A Minibinder for an Exposed Strand of a Bacterial Mobile Element Protein

The target, a bacterial mobile element protein, presents a site of mixed chemistry. An exposed β-strand offers backbone groups for hydrogen bonding, while its side chains run from aromatic rings to charged arginines, and the start of a helix lies alongside. A binder must cover the nonpolar surface and also compensate the polar groups for the water it displaces. All structures and changes in binding described here come from computation, not measurement.

Target sequence: MITLGAQTQVYLAAGATDMRKQIDGLAALVVDVLEADPFSSQVFVFCNRARDKLKILVWQHNGFWLWYRRLERERFWWPMSASEGPVKLSAREFQWLLDGLDPTRVQAHQRADFDLI

Starting binder, 76 residues: MVSKRKIVTVDNLKEADKEISKKEEEVEEEVEEAKKKSKKSKKYYLKKELLFKVFLKKNGGKITITIDYEYEEVDN

The two are predicted to dock like this:
């Protein structure tokens, strides 16, 4: 699907995000709420209150990518705290989140068995 | 598997967001209609996942958005 390098940093916007926002709206949240640069080629991820919808915003080269994923019956694990700044994940940890796991509870030795696809 | 593409040209980012939202709503309705058909043909509800991808590129004074989406409709 989306291919992430092993060194890619993923930033989660903790709490619920209005999924009506698209590229322009989410880029504004990156600036205003995450205090980050939407053109940095970092991966920014947002999730709704019900945790069944997830959007990914990435600047690459000369354009924005926006990925939207909706689950039918399951929910994503998602940090709902109002902490300052984004929650940071590695590409591997983000893949675990996409697979329905809690990336903060996976042990380091178990991480060596996981590959990104 | 359903896989489709739409390409739209707009003048600015706010219009791009409007077109993306319009298509997203259309696709959400399409997926909901597919769920109704599945319910009528079988007693068990099949799990479905919607994948929706947008690439936005600015060239000159125009913005081109490419919208791809895919979802699984029925399992055999």
């Amino acid at each position: 699907m989306i291919t992430l390098g092993a060194q890619t940093q993923v930033y989660l916007a903790a709490g619920a995000t209005d999924m009506r926002k698209q590229i322009d709206g989410l880029a504004a949240l990156v600036v205003d709420v995450l205090e980050a640069d939407p053109f940095s080629s970092q991966v920014f991820v947002f999730c709704n209150r019900a945790r069944d919808k997830l959007k990914i915003l990435v600047w690459q080269h000369n354009g924005f990518w926006l990925w939207y994923r909706r689950l039918e019956r399951e929910r994503f694990w998602w940090p709902m705290s109002a902490s300052e700044g984004p929650v940071k994940l590695s590409a591997r940890e983000f893949q675990w989140l996409l697979d329905g796991l809690d990336p903060t509870r996976v042990q380091a030795h178990q991480r060596a068995d996981f590959d990104l696809i | 598997m359903v896989s489709k593409r739409k390409i739209v040209t707009v003048d600015n980012l706010k219009e791009a967001d409007k077109e993306i939202s319009k298509k997203e709503e259309e696709v959400e309705e399409e997926v909901e209609e597919a769920k109704k058909k599945s319910k009528k043909s079988k007693k068990y509800y099949l799990k479905k996942e919607l994948l929706f991808k947008v690439f936005l590129k600015k060239n000159g004074g125009k913005i081109t958005i490419t919208i791809d989406y895919e979802y699984e409709e029925v399992d055999n």

The binder's second strand pairs with the target's, with backbone hydrogen bonds running from binder Lys48, Leu50, Phe52, Val54 and Leu56 to target Glu72, Arg70, Tyr68, Leu66 and Phe64, respectively. The binder's first helix lies alongside, reaching from target Gln22 and Asp24 to Arg70. Each mutant is made from, and compared with, the best binder so far, called the working design.

Relative to the starting design, phenylalanine 55 to histidine makes the predicted interaction neither stronger nor weaker. The phenylalanine rests against target Gly63, Phe64 and Trp65, whereas the histidine keeps only Trp65. A smaller, more polar ring apparently suffices here, but without a gain the mutation is not kept.

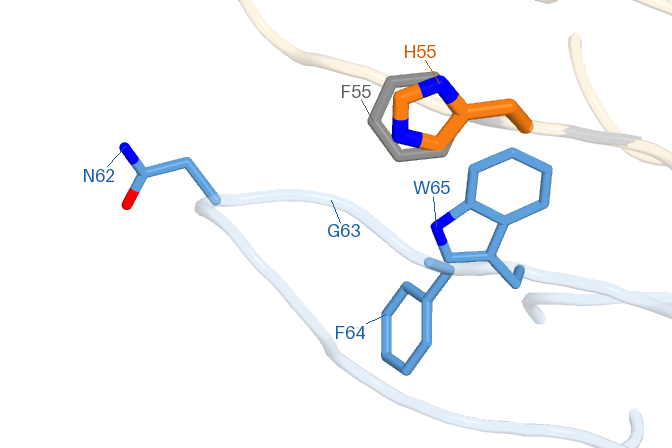
Phenylalanine 55 to histidine beside target Asn62, Gly63, Phe64 and Trp65, with the old side chain gray, the new one orange and target residues blue. Dashes in these pictures mark polar contacts in a single prediction; a bond that most other predictions lack is treated as absent in the text.

When tyrosine 45 to tryptophan and lysine 48 to phenylalanine are modeled together, the complex is greatly destabilized. Beforehand, binder Tyr45 lies against target Arg73, and Lys48 bonds through its backbone to target Glu72. The mutant cannot be placed reliably on the target, so its contacts are unknown and neither mutation can be singled out. Both are discarded.

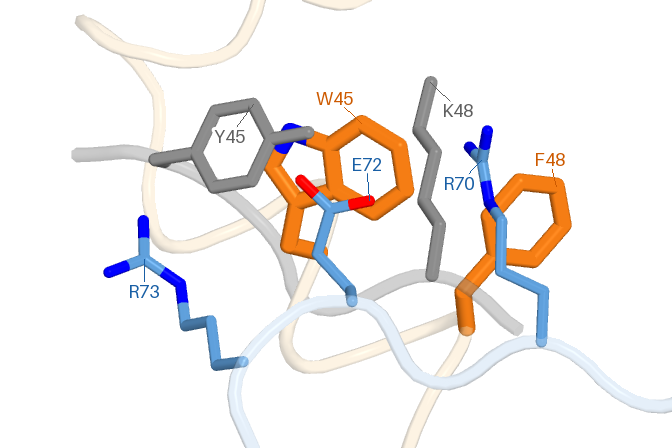
Tyrosine 45 to tryptophan and lysine 48 to phenylalanine, laid onto the earlier pose near target Arg70, Glu72 and Arg73.

Glutamate 49 to lysine yields a binder predicted to be about equivalent to the working design. The glutamate forms a salt bridge with target Arg69 and touches Leu71, while the lysine puts a positive charge near that arginine. Tolerance of this reversal suggests that the salt bridge contributes little overall. Glutamate stays.

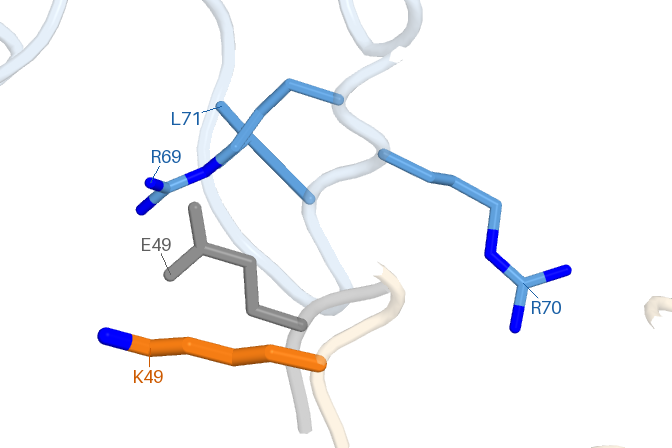
Glutamate 49 to lysine, with target Arg69, Arg70 and Leu71.

Glutamate 24 to glutamine yields a binder expected to grip the target more firmly. The helix residue keeps its hydrogen bond to target Gln22 and its contact with Tyr68. Its salt bridge to target Lys55 becomes a hydrogen bond, and it gains a bond to the backbone of target Met19. An amide can donate as well as accept hydrogen bonds and costs less to strip of water than a carboxylate, which may explain the advantage. This mutant becomes the working design.

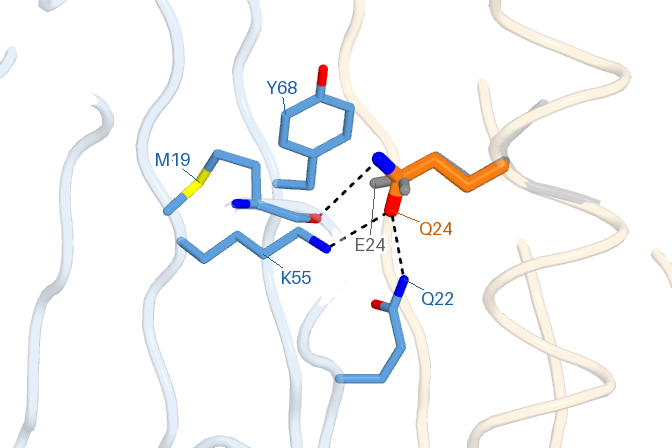
Glutamate 24 to glutamine among target Met19, Gln22, Lys55 and Tyr68.

With glutamate 49 to tyrosine and phenylalanine 55 to serine, predicted engagement of the target wanes. The tyrosine gives up target Arg69 and Leu71 and only grazes Tyr68. The serine loses the target patch from Gly63 to Trp65 and just brushes Asn62. Although binder Lys35 gains contact with target Glu72, both ends of the strand lose side-chain support, and either could account for the decline. The pair is dropped.

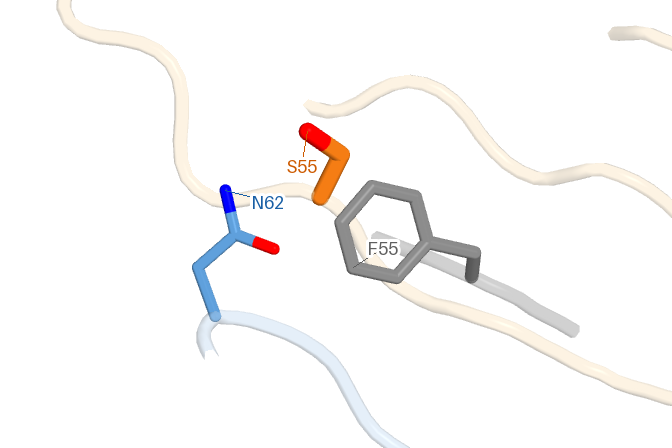
Phenylalanine 55 to serine near target Asn62, with the old binder laid onto the new pose.

Relative to the working design, leucine 50 to alanine weakens the computed interaction. The leucine's backbone bonds to target Arg70, but the alanine makes only glancing contact with target Tyr68 and Arg69. Since alanine has the same backbone groups, the effect is probably indirect: leucine may help hold the strand in position for pairing. Leucine is retained.

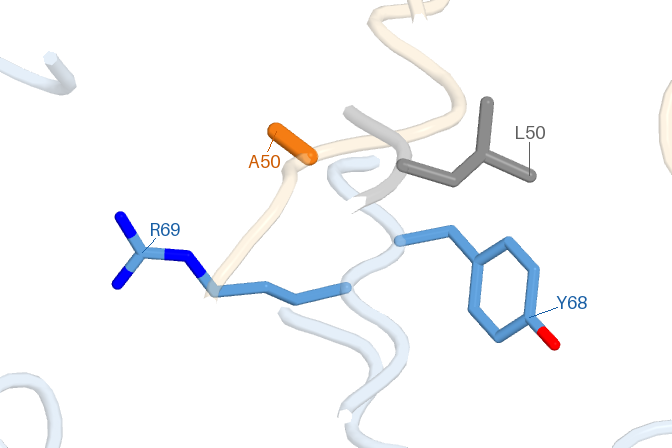
Leucine 50 to alanine near target Tyr68 and Arg69, with the old binder laid onto the new pose.

When glutamate 49 to glutamine and valine 54 to isoleucine are modeled together, the complex is stabilized. Gln49 replaces the salt bridge to target Arg69 with a hydrogen bond and no longer touches Leu71. Ile54, like valine, bonds to the backbone of target Leu66 and nestles against that residue. Nearby, binder Leu46 gains contact with target Arg73, and the backbone bond from binder Lys48 to target Glu72, absent from the working design's model, returns. Isoleucine adds nonpolar bulk while keeping the β-branching that suits a strand, but the benefit cannot be assigned to either mutation alone. Both enter the working design.

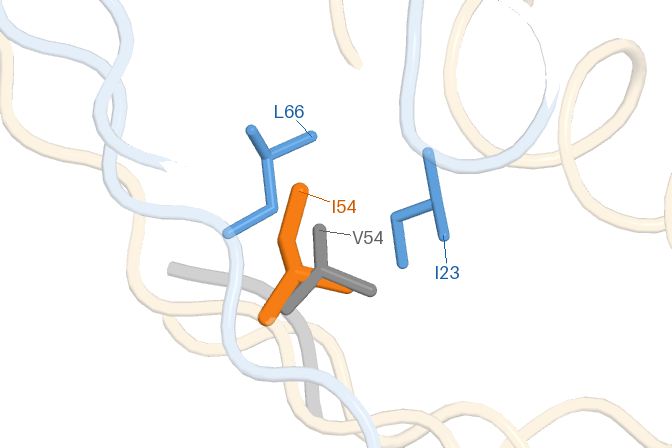
Valine 54 to isoleucine beside target Ile23 and Leu66.

Serine 21 to asparagine with leucine 46 to tryptophan yields a binder whose predicted affinity is about that of the working design. Asparagine preserves serine's hydrogen bond to target Gln22. The tryptophan loses leucine's contact with target Arg73 and finds no lasting replacement, which suggests that this contact is dispensable. Neither mutation is adopted.

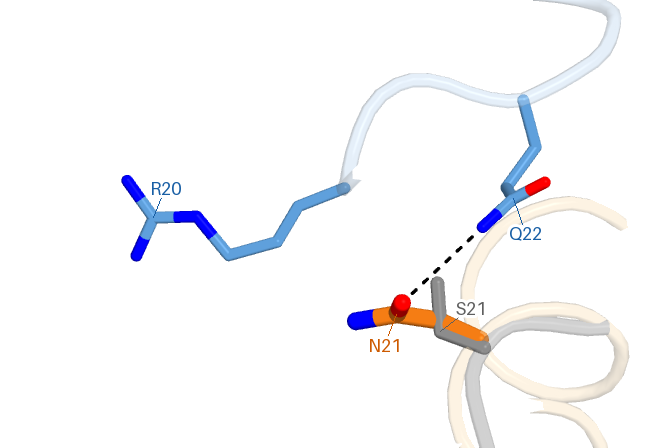
Serine 21 to asparagine, from the double mutant, with target Arg20 and Gln22.

Serine 21 to asparagine alone gives a binder expected to grip about as firmly as the working design. The hydrogen bond to target Gln22 persists, and the larger side chain also leans against that residue. Either small polar residue seems adequate, and serine stays.

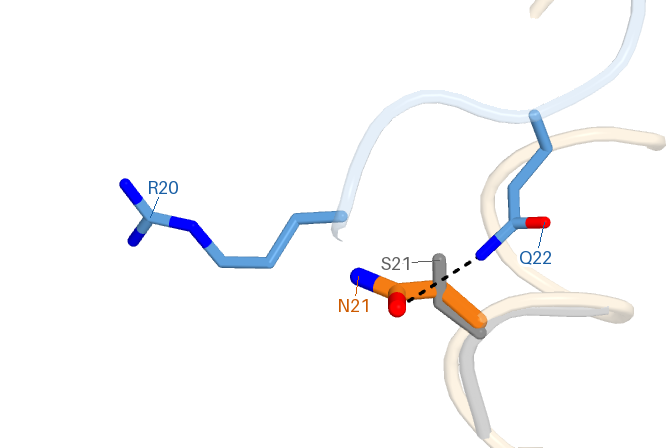
Serine 21 to asparagine as a single mutation, with target Arg20 and Gln22.

With leucine 13 to alanine and lysine 14 to arginine, modeled engagement is essentially unchanged. Alanine still touches target Asp24, as leucine does, while arginine trades lysine's salt bridge to Asp24 for a faint contact. This part of the helix appears to need neither the bulk nor the ion pair. The working design stands.

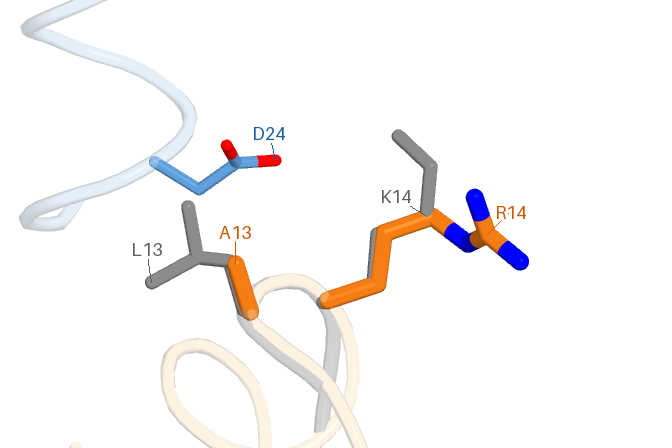
Leucine 13 to alanine and lysine 14 to arginine beside target Asp24.

Leucine 50 to phenylalanine together with lysine 53 to arginine makes the predicted interaction much weaker. Phe50 presses against target Tyr68 and Arg70 but loses leucine's backbone bond to Arg70. Binder Arg53 spreads over target Trp65 as well as the Trp67 that lysine touches. Meanwhile, binder Leu51 shifts from target Arg69 to Trp67, and Phe55 loses target Phe64. The larger side chains may push the strands out of alignment, though their separate effects are unknown. Both are rejected.

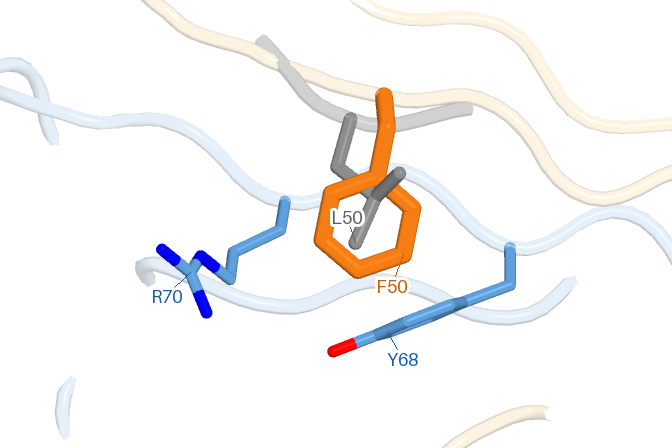
Leucine 50 to phenylalanine, with target Tyr68 and Arg70.

When lysine 53 to serine and lysine 58 to glutamine are modeled together, the complex is largely unaffected. Serine exchanges lysine's contact with target Trp67 for light touches on Met1, Leu66 and Trp67. Residue 58 only skims target Asn62 in either form. A long, positive side chain therefore seems unnecessary at binder position 53, but the pair offers no gain and is set aside.

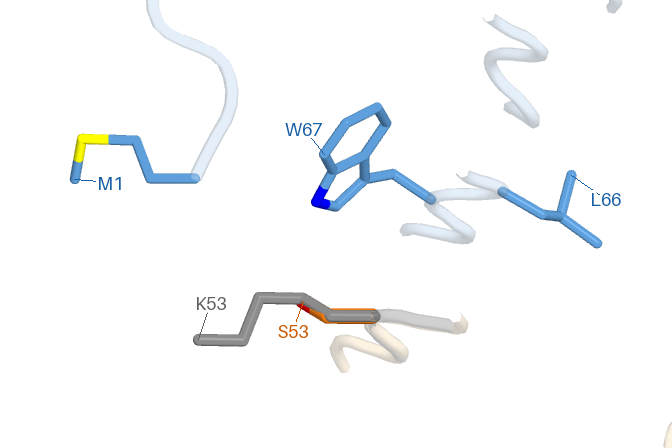
Lysine 53 to serine near target Met1, Leu66 and Trp67.

Glutamine 49 to arginine yields a far looser binder in the prediction. The hydrogen bond to target Arg69 gives way to a close approach of positive charges, and binder Lys57 gains contact with target Asn62. Repulsion may contribute, but it cannot be the whole explanation, because lysine is tolerated here in the starting design. Arginine's bulkier end group or the changed background may also matter. Glutamine stays.

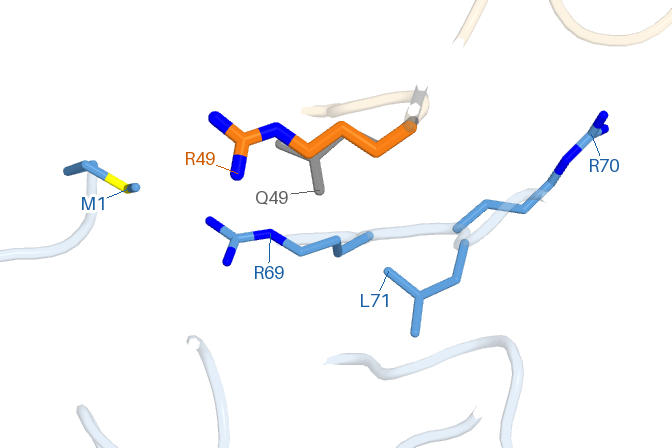
Glutamine 49 to arginine among target Met1, Arg69, Arg70 and Leu71.

Lysine 53 to proline yields a binder predicted to grip much less firmly. The residue's contact moves from target Trp67 to Leu66. Since serine is tolerated, loss of the lysine side chain is an unlikely cause. Proline lacks an amide hydrogen and restricts the backbone, so it probably distorts the middle of the pairing strand. It is not kept.

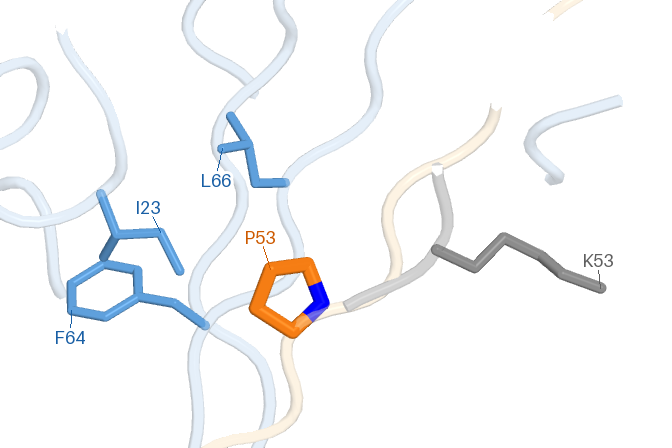
Lysine 53 to proline near target Ile23, Phe64 and Leu66, with the old binder laid onto the new pose.

With glutamate 32 to serine, computed engagement stays about the same. The salt bridge to target Arg70 disappears, and serine makes no consistent contact. Binder Lys35 also ceases to sit near the like charge of Arg70, which may offset the loss, or the salt bridge may simply be worth little. Glutamate remains.

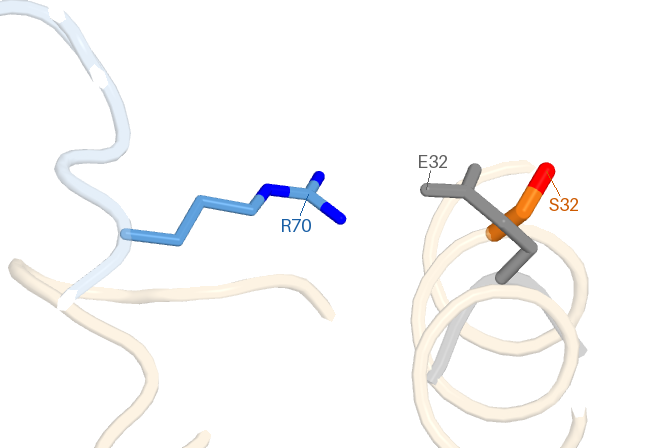
Glutamate 32 to serine, with target Arg70.

Relative to the working design, glutamate 28 to serine leaves the predicted interaction at about the same strength. Glutamate hydrogen-bonds to target Tyr68, and serine bonds to target Arg70 instead. One polar partner apparently substitutes for the other, and the mutation is not carried forward.

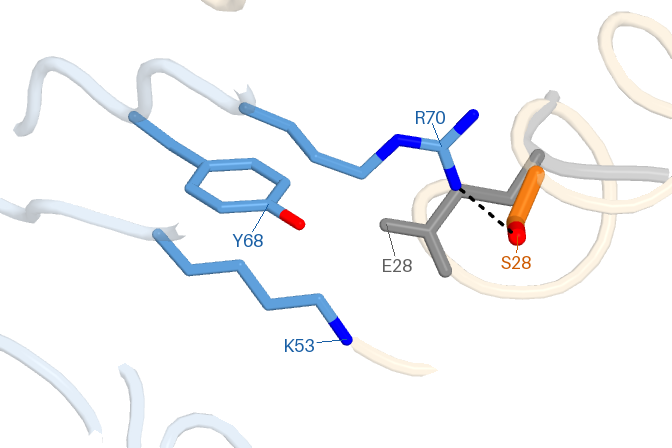
Glutamate 28 to serine among target Lys53, Tyr68 and Arg70.

When glutamate 28 to methionine is modeled, the complex is strongly destabilized. Methionine lies against target Tyr68 and Arg70 but hydrogen-bonds to neither. Taken with the serine mutant, this suggests that the position needs a polar group more than a charge, since a nonpolar chain covers these target groups without satisfying them. Glutamate is retained.

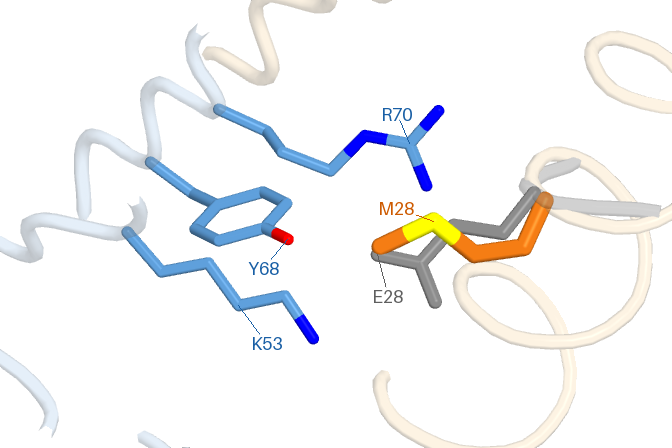
Glutamate 28 to methionine among target Lys53, Tyr68 and Arg70.

The best design overall carries glutamate 24 to glutamine, glutamate 49 to glutamine and valine 54 to isoleucine. It is predicted to bind better than the starting design, and its interface is modeled with confidence.

Final binder sequence: MVSKRKIVTVDNLKEADKEISKKQEEVEEEVEEAKKKSKKSKKYYLKKQLLFKIFLKKNGGKITITIDYEYEEVDN

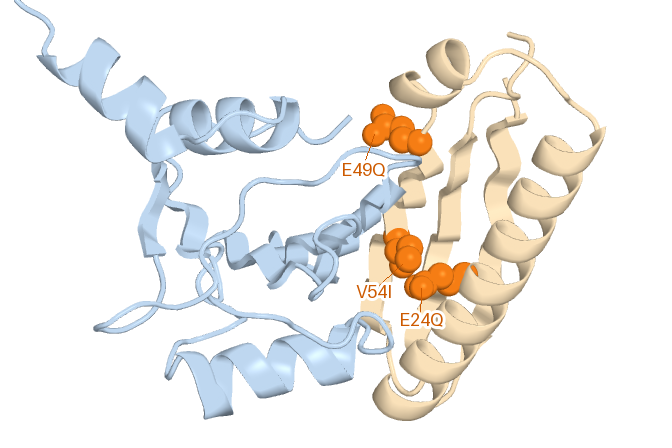
The whole final complex, with the target pale blue, the binder pale orange and the side chains that differ from the start as orange spheres.

For this target, the predictions favor an undistorted binder strand, from position 48 to 56, paired with the target between Glu72 and Phe64. Along it they favor leucine at 50, a ring at 55 against target Trp65, and the combination of glutamine at 49 facing target Arg69 with isoleucine at 54 against target Leu66. On the binder's helix they favor hydrogen-bonding side chains: glutamine at 24 for target Gln22 and Lys55, a small polar residue at 21, and glutamate or serine at 28. Binder Asp17, which bonds to the target backbone from Ile23 to Gly25, and Phe52, against target Tyr68, persist in the final interface but are untested. The salt bridges from positions 14 and 32 appear optional.

The predictions disfavor proline at 53, arginine at 49, methionine at 28 and alanine at 50. They also disfavor, as pairs, tryptophan 45 with phenylalanine 48, tyrosine 49 with serine 55, and phenylalanine 50 with arginine 53. At this site, intact strand pairing and well-matched hydrogen bonds appear to matter more than added charge or bulk.